Tuning a Helical Minibinder Against TonB

The target is the bacterial energy transducer TonB: MSQKPQRKKQFVRTPAYPGGSKALRDFIQRNVRYPTEALVKRIEGDVHVAFEVDEEGYVHRPRVLRGIGYGCDEEAVRVVSLLRYRPVRNRGVKVTAHMDLVIHFRLPSAQPLEIVYHYRPASDS

The starting design is a 66-residue minibinder: NKLDKKLLKILEILRAIANIRVDNAKSEEDREFFFSLFNQINEQVMLLTVRIYLKDKREKEESQQQ

Predicted complex (target, then binder):
Amino acid sequence: MSQKPQRKKQFVRTPAYPGGSKALRDFIQRNVRYPTEALVKRIEGDVHVAFEVDEEGYVHRPRVLRGIGYGCDEEAVRVVSLLRYRPVRNRGVKVTAHMDLVIHFRLPSAQPLEIVYHYRPASDS
Amino acid sequence: NKLDKKLLKILEILRAIANIRVDNAKSEEDREFFFSLFNQINEQVMLLTVRIYLKDKREKEESQQQ
Repeated sequence: MSQKPQRKKQFVRTPAYPGGSKALRDFIQRNVRYPTEALVKRIEGDVHVAFEVDEEGYVHRPRVLRGIGYGCDEEAVRVVSLLRYRPVRNRGVKVTAHMDLVIHFRLPSAQPLEIVYHYRPASDS
Repeated sequence: NKLDKKLLKILEILRAIANIRVDNAKSEEDREFFFSLFNQINEQVMLLTVRIYLKDKREKEESQQQ
């Protein structure tokens, strides 16, 4: 009989985002608004946001662990506040999950506003 | 400048519509189309935002020189 007092970490399930991690990343990409100051000053980087998710899937207490400034930190918090995870109220016990996300700020490609492409038809066709 | 700001609002609405269409897409083809459309509009939003900012900055500098 083994006597190992194991601090059983209650297995707190990571809240499920509808559509999985790809859907989460796509939602964030589509809802992040690049701050004007960051755009003008060409600021790129990653903002690390911690937050809590309740059993109904709502986000609480979003806060920046590591930021880049220029309005990006505030925008990352705003976008995280938009997230809605799947509810997990089946047990009647309140469960709060602690979560971290990284919000990426990347400048757009330098593309002309007017893009006129001409086909080069194959000379053999 | 006033026209640019109206255009920005229109683009932001179109971006939001594209975003909703990505969420509601019934096929992968539709999803890819609207996601690409969203990205193109979003690039225009960002470029126009910078243009408006630079115009407003120049106007502010002119009023400070008076």

The site on TonB runs from a polar stretch, with Lys22, Asp26, Gln29, Arg30 and Arg33, to a more hydrophobic patch formed by Tyr34, Thr36, Leu39, Val40 and the loop bearing Pro108. The binder's first helix lies mainly against TonB Arg30, while its second spans both regions. All structures and changes in binding described here are computed, not measured. Mutations are always in the binder, and each trial is compared with the running best, initially the starting design.

Trial 1 makes Asn19Tyr + Asp23Asn + Phe38Leu + Glu43Gln. The first three original residues meet TonB Arg30, by hydrogen bonds, a salt bridge and packing respectively, while Glu43 rests on TonB Pro108. The variant is predicted to bind worse. Leu38 and Gln43 keep their partners, but Tyr19 shifts its hydrogen bonding to TonB Asn31, and Asn23 offers a hydrogen bond in place of the salt bridge. Weaker polar pairing with the arginine may contribute.

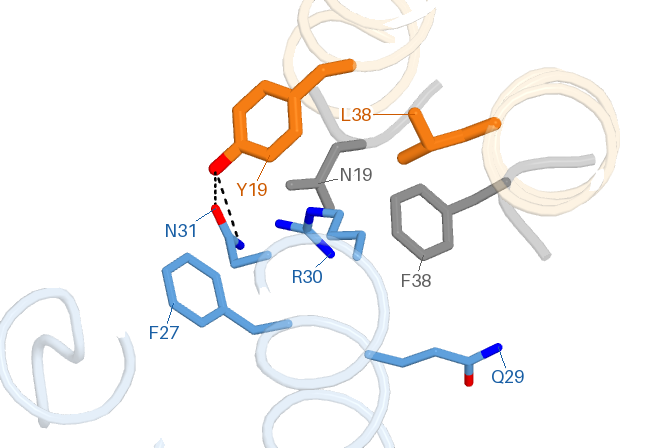
Asn19Tyr and Phe38Leu near TonB Gln29, Arg30 and Asn31, with old side chains gray, new ones orange and target residues blue. Here and below, any dashes link polar atoms that lie close in one sampled model; the text goes by what most predictions agree on, which may be fewer bonds.

Trial 2, Met46Phe + Leu47Ala, alters a methionine lying against TonB Tyr34, Leu39 and Pro108 and a leucine that grazes TonB Gln111 and Leu113. It scores below the running best. Phe46 has the same neighbors, Ala47 makes no lasting contact, and the binder shifts. A rigid ring may fit less easily here than a flexible chain.

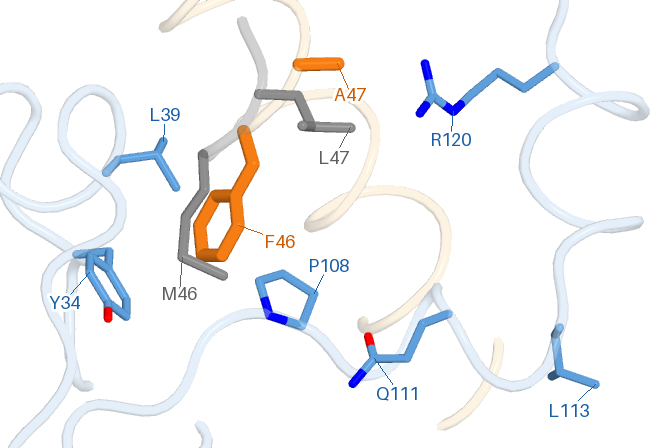
Met46Phe and Leu47Ala with TonB Tyr34, Leu39, Pro108, Gln111 and Leu113.

Trial 3 combines Arg15Gln + Asn19Asp + Phe35His + Met46Tyr. Arg15 sits near the like-charged TonB Arg33, Asn19 bonds to TonB Arg30, Phe35 covers TonB Asp26, Gln29 and Arg30, and Met46 touches the hydrophobic patch. The combination is predicted to be very harmful. No reliable binding arrangement emerges, so the loss cannot be traced to particular contacts.

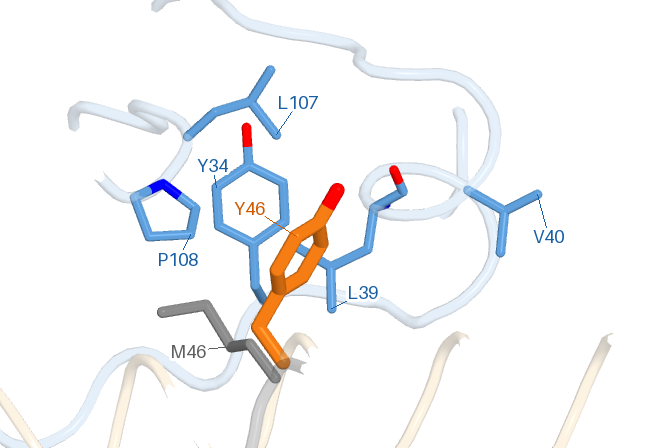
Met46Tyr, overlaid on the earlier design's pose, near TonB Tyr34, Leu39 and Pro108.

In trial 4 the mutations are Asn19Glu + Val22Trp + Thr49Leu + Tyr53Asp. Asn19 and Val22 lie against TonB Arg30, Thr49 against TonB Thr36, and Tyr53 against TonB Thr36 and Val40. This design is predicted to bind far worse, and its placement is uncertain. Added bulk at position 22 and a charge replacing the ring at 53 are both plausible causes.

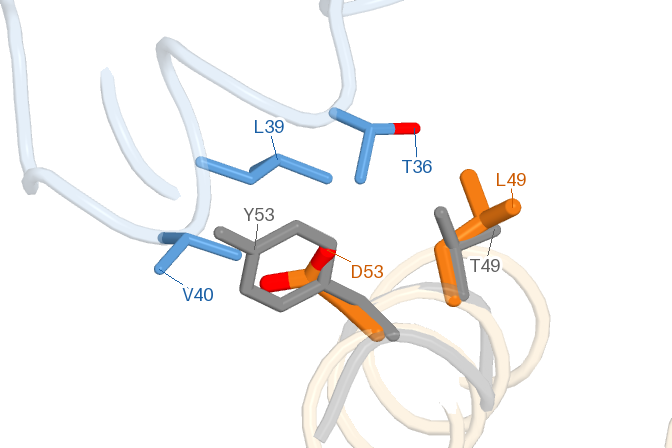
Tyr53Asp and Thr49Leu, overlaid on the earlier design's pose, near TonB Thr36, Leu39 and Val40.

Trial 5 tests Val22Gln + Tyr53Leu, replacing the valine on TonB Arg30 and the tyrosine on TonB Thr36 and Val40. The pair is predicted to be harmful. Both new residues keep those contacts, and binder Glu32 gains a salt bridge to TonB Lys22. However, binder Thr49 leaves TonB Thr36 and Val50 leaves TonB Val40, suggesting that this end of the helix seats less snugly.

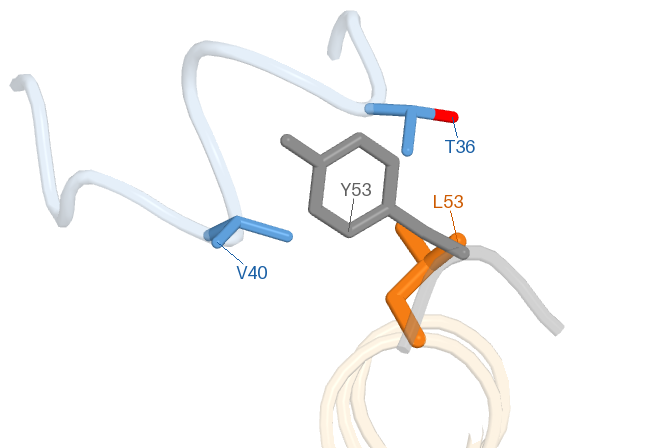
Tyr53Leu beside TonB Thr36 and Val40.

Trial 6, Glu43Ala + Leu47Val, shortens a glutamate resting on TonB Pro108 and a leucine at the fringe of the same loop. It scores level with the running best, which is retained. The binder shifts, bringing Ala43 onto TonB Pro112 while Val47 brushes TonB Pro112 and Ile115. This edge seems able to accept alternative contacts.

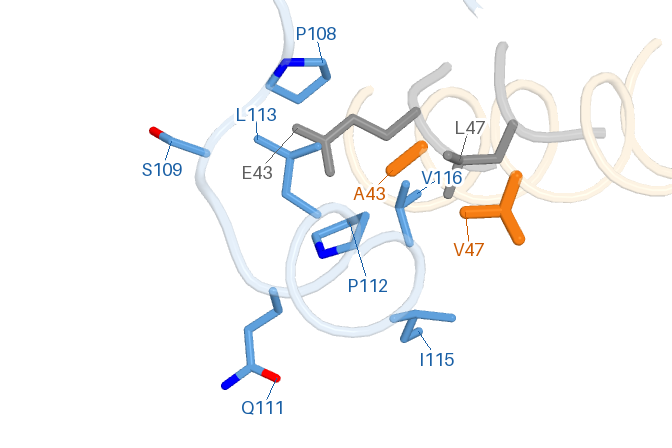
Leu47Val and Glu43Ala beside TonB Pro108, Gln111, Pro112 and Ile115.

Trial 7 introduces Val22Asp + Phe38Gln where both original residues press on TonB Arg30. The result scores far below the running best. Both replacements still touch the arginine, and Asp22 even forms a salt bridge with it, but packing is lost at binder Asn19, Val50 and Tyr53. An arginine has a hydrocarbon stem as well as a charged tip, and an ion pair probably cannot make up for the nonpolar cover removed.

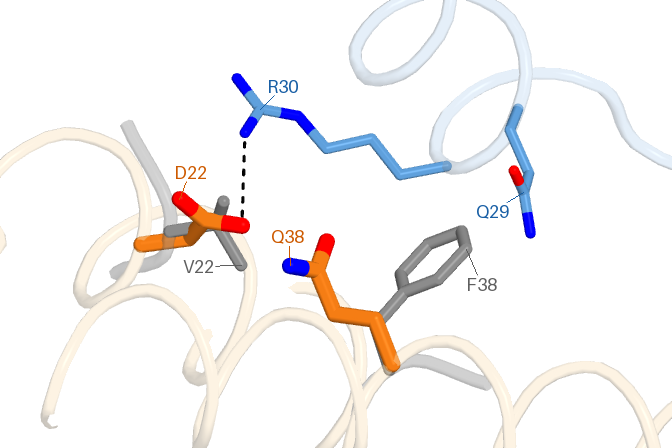
Phe38Gln and Val22Asp with TonB Gln29 and Arg30.

Trial 8 pairs Val22Tyr + Met46Arg, changing the valine on TonB Arg30 and the methionine on TonB Tyr34, Leu39 and Pro108. Binding is predicted to be much worse, with no trustworthy arrangement of the two chains. Crowding at 22, or a positive charge at 46 facing an arginine-rich target, could be responsible.

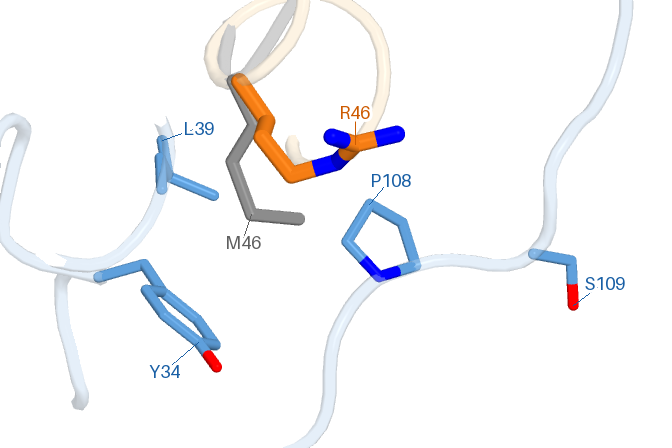
Met46Arg, overlaid on the earlier design's pose, near TonB Tyr34, Leu39 and Pro108.

Trial 9 makes Asp23Glu + Glu43Asp, lengthening the acid paired with TonB Arg30 and shortening the one on TonB Pro108. The variant is predicted to bind better and becomes the running best, carrying both mutations forward. Glu23 keeps the salt bridge and Asp43 stays on the proline. The charges are unchanged, so the gain may come from a better match of side-chain lengths, although the contacts do not show how.

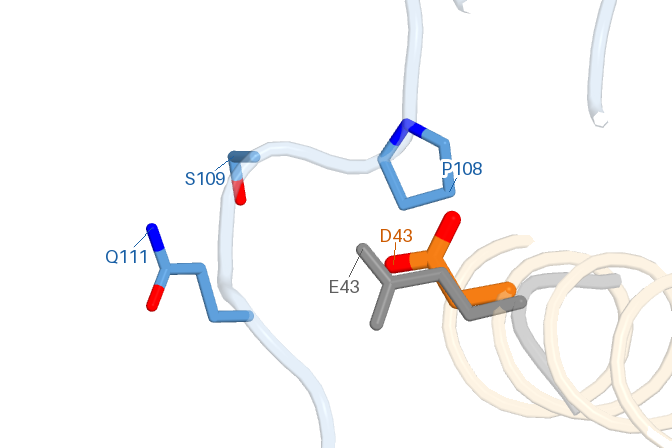
Glu43Asp beside TonB Pro108, Ser109 and Gln111.

Trial 10 applies Val22Trp + Phe35Thr to the valine on TonB Arg30 and the ring over TonB Asp26, Gln29 and Arg30. It scores below the running best. Trp22 touches the arginine, but Thr35 has no stable contact, and both the Glu23 salt bridge and the Asn19 packing disappear. The large indole may displace its neighbors.

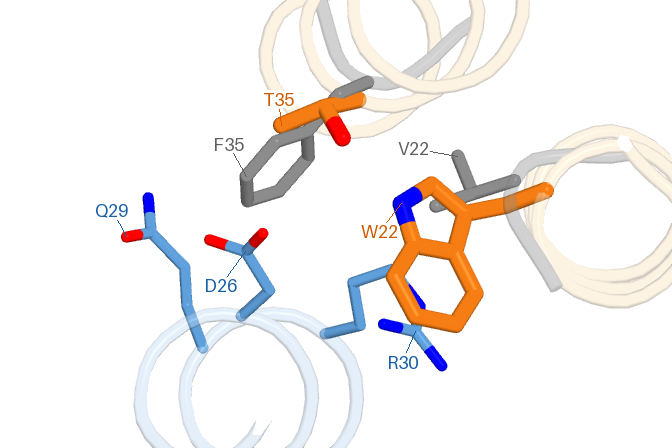
Phe35Thr and Val22Trp with TonB Asp26, Gln29 and Arg30.

Trial 11 is Val22Trp + Asp43Val, at residues touching TonB Arg30 and Pro108 respectively. These mutations are predicted to be harmful. Val43 remains on the proline, while Trp22 spreads across TonB Asp26, Gln29 and Arg30. The binder shifts, Phe35 loses part of that same surface, and the Glu23 salt bridge breaks. The tryptophan appears to compete for space that is already occupied.

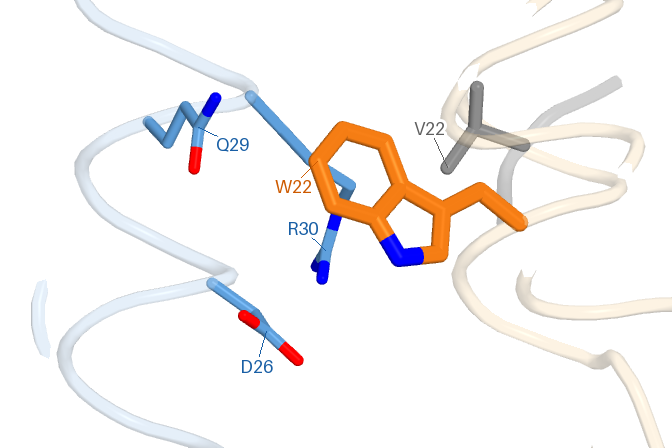
Val22Trp with TonB Asp26, Gln29 and Arg30.

Trial 12, Phe35Ser + Asn39Lys, replaces the ring over TonB Asp26, Gln29 and Arg30 and an asparagine hydrogen-bonded to TonB Gln29. The pair is predicted to be harmless but brings no gain, so the running best stands. Neither new residue holds a steady contact. The ring and the hydrogen bond therefore seem dispensable, however useful they look in the model.

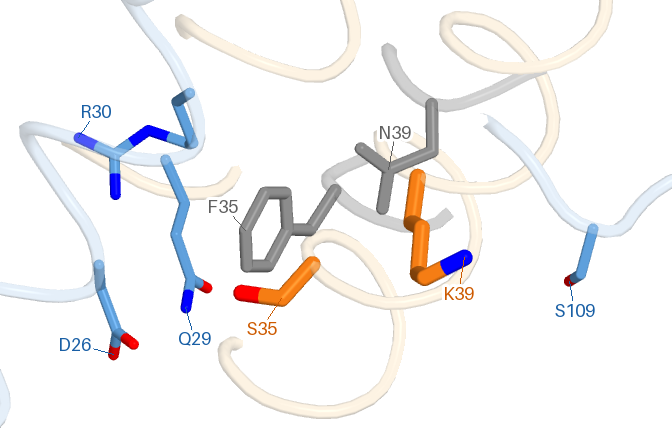
Phe35Ser and Asn39Lys near TonB Asp26, Gln29 and Arg30.

Trial 13 brings together Asn19Tyr + Glu23Thr + Glu32Asp + Met46Ser. Asn19 and Glu23 make polar contacts with TonB Arg30, Glu32 has no regular partner, and Met46 lies on the hydrophobic patch. The design is predicted to bind far worse and cannot be placed with confidence. Disturbing both regions at once may be too costly, but no single mutation can be blamed.

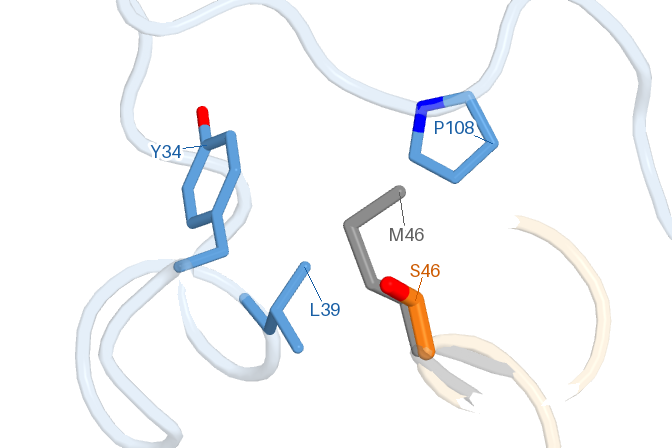
Met46Ser, overlaid on the earlier design's pose, near TonB Tyr34, Leu39 and Pro108.

Trial 14 makes Arg15Tyr + Arg31Lys + Leu47Phe + Val50Thr. In the running best, Arg15 lies against TonB Arg33, and Arg31 pairs with TonB Asp26 while sitting near TonB Lys22 and Arg30. Leu47 touches TonB Pro112, and Val50 touches TonB Leu39 and Val40. The variant scores far below the running best and has no dependable bound structure. A hydroxyl at position 50, facing nonpolar side chains, is one possible cause.

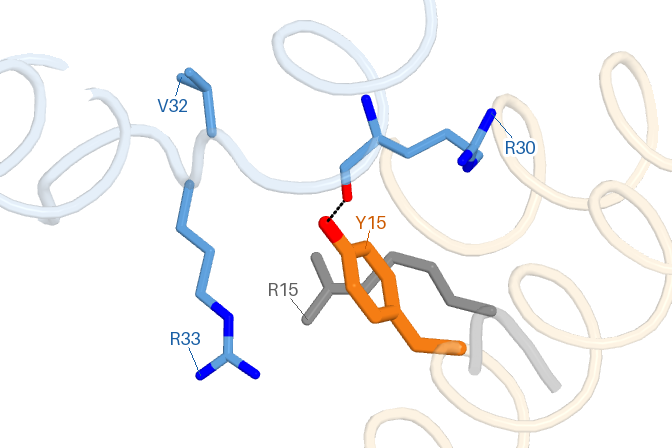
Arg15Tyr near TonB Arg30, Val32 and Arg33.

In trial 15, Asn19Ser + Met46Asp replaces the asparagine bonded to TonB Arg30 and the methionine on TonB Tyr34, Leu39 and Pro108. The pair is predicted to be helpful, and both mutations join the running best. Ser19 hydrogen-bonds to the arginine, now with a backbone bond as well, although the Glu23 salt bridge is lost. Asp46 keeps TonB Leu39 and Pro108 but gives up Tyr34. The contacts do not readily explain the gain: serine may fit the arginine more closely, or added negative charge may suit this basic target.

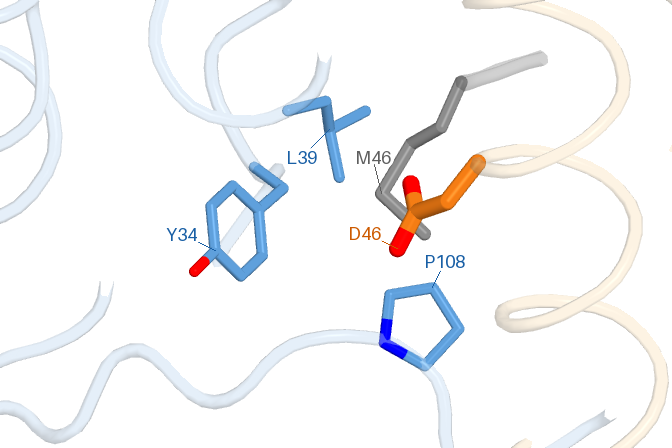
Met46Asp with TonB Tyr34, Leu39 and Pro108.

Trial 16 tests Val22Ile + Glu23Trp + Asp43Ala + Lys55Glu. Val22 lies on TonB Arg30, which Glu23 now only skims, Asp43 rests on TonB Pro108, and Lys55 has no steady partner. This variant is predicted to bind worse. The replacements have much the same contacts, but Ser19 loses its backbone hydrogen bond. Extra bulk beside the arginine may loosen the fit.

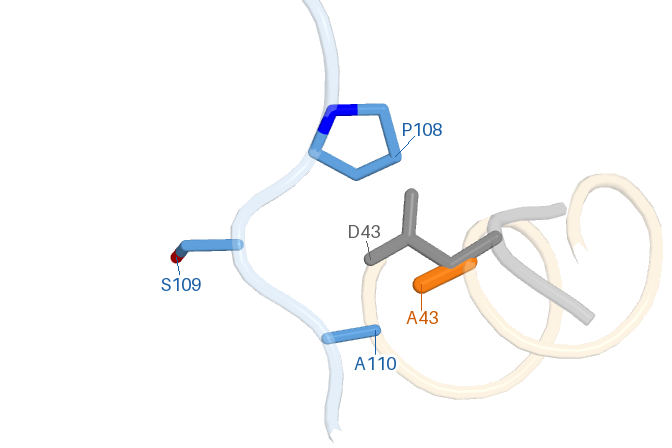
Asp43Ala beside TonB Pro108, Ser109 and Ala110.

Trial 17 combines Arg31Ser + Glu32Asp + Phe35Leu + Asn39Lys. Arg31 pairs with TonB Asp26 but lies near the like-charged TonB Lys22, and Glu32 has no lasting contact. Phe35 covers TonB Asp26, Gln29 and Arg30, and Asn39 bonds to TonB Gln29. The design scores above the running best, and all four mutations are kept. Asp32 forms a salt bridge with TonB Lys22, despite lying near TonB Asp26, and binder Glu28 also settles against the lysine. Leu35 preserves the ring's contacts, Ser31 and Lys39 make only glancing ones, and Ser19 loses its backbone bond. Exchanging repulsion for attraction at the lysine is a likely benefit, though no mutation is isolated.

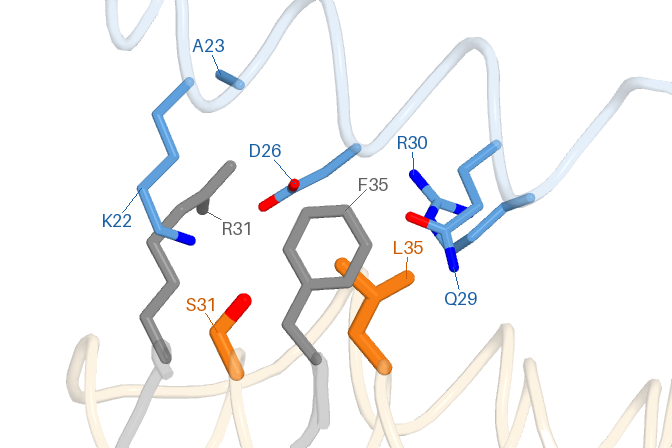
Phe35Leu and Arg31Ser with TonB Lys22, Asp26, Gln29 and Arg30.

The best design overall is that of trial 17: NKLDKKLLKILEILRAIASIRVENAKSEEDSDFFLSLFKQINDQVDLLTVRIYLKDKREKEESQQQ

It carries Asn19Ser + Asp23Glu + Arg31Ser + Glu32Asp + Phe35Leu + Asn39Lys + Glu43Asp + Met46Asp. It is predicted to bind far better than the starting design, and its interface is modelled with confidence.

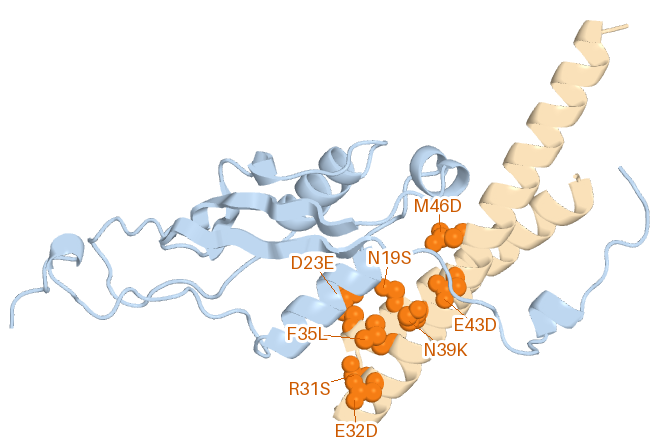
The final complex, with TonB pale blue, the binder pale orange and side chains that differ from the start as orange spheres.

Because every trial changes several residues, the preferences of single positions remain inferences. Around TonB Arg30, the predictions favor a small hydrogen-bonding residue at binder position 19, with Val22 and Phe38 supplying nonpolar cover. Every variant that replaces either of those two scores lower, whereas position 35 accepts leucine or even serine. Near TonB Lys22, they favor an acid at 32 and a small neutral residue at 31.

At the other end, the predictions favor short acids at binder positions 43 and 46 beside TonB Pro108, and keeping Thr49, Val50 and Tyr53 against TonB Thr36, Leu39 and Val40. They argue against bulky or polar replacements at 22, rings or arginine at 46, and salt bridges gained at the expense of packing.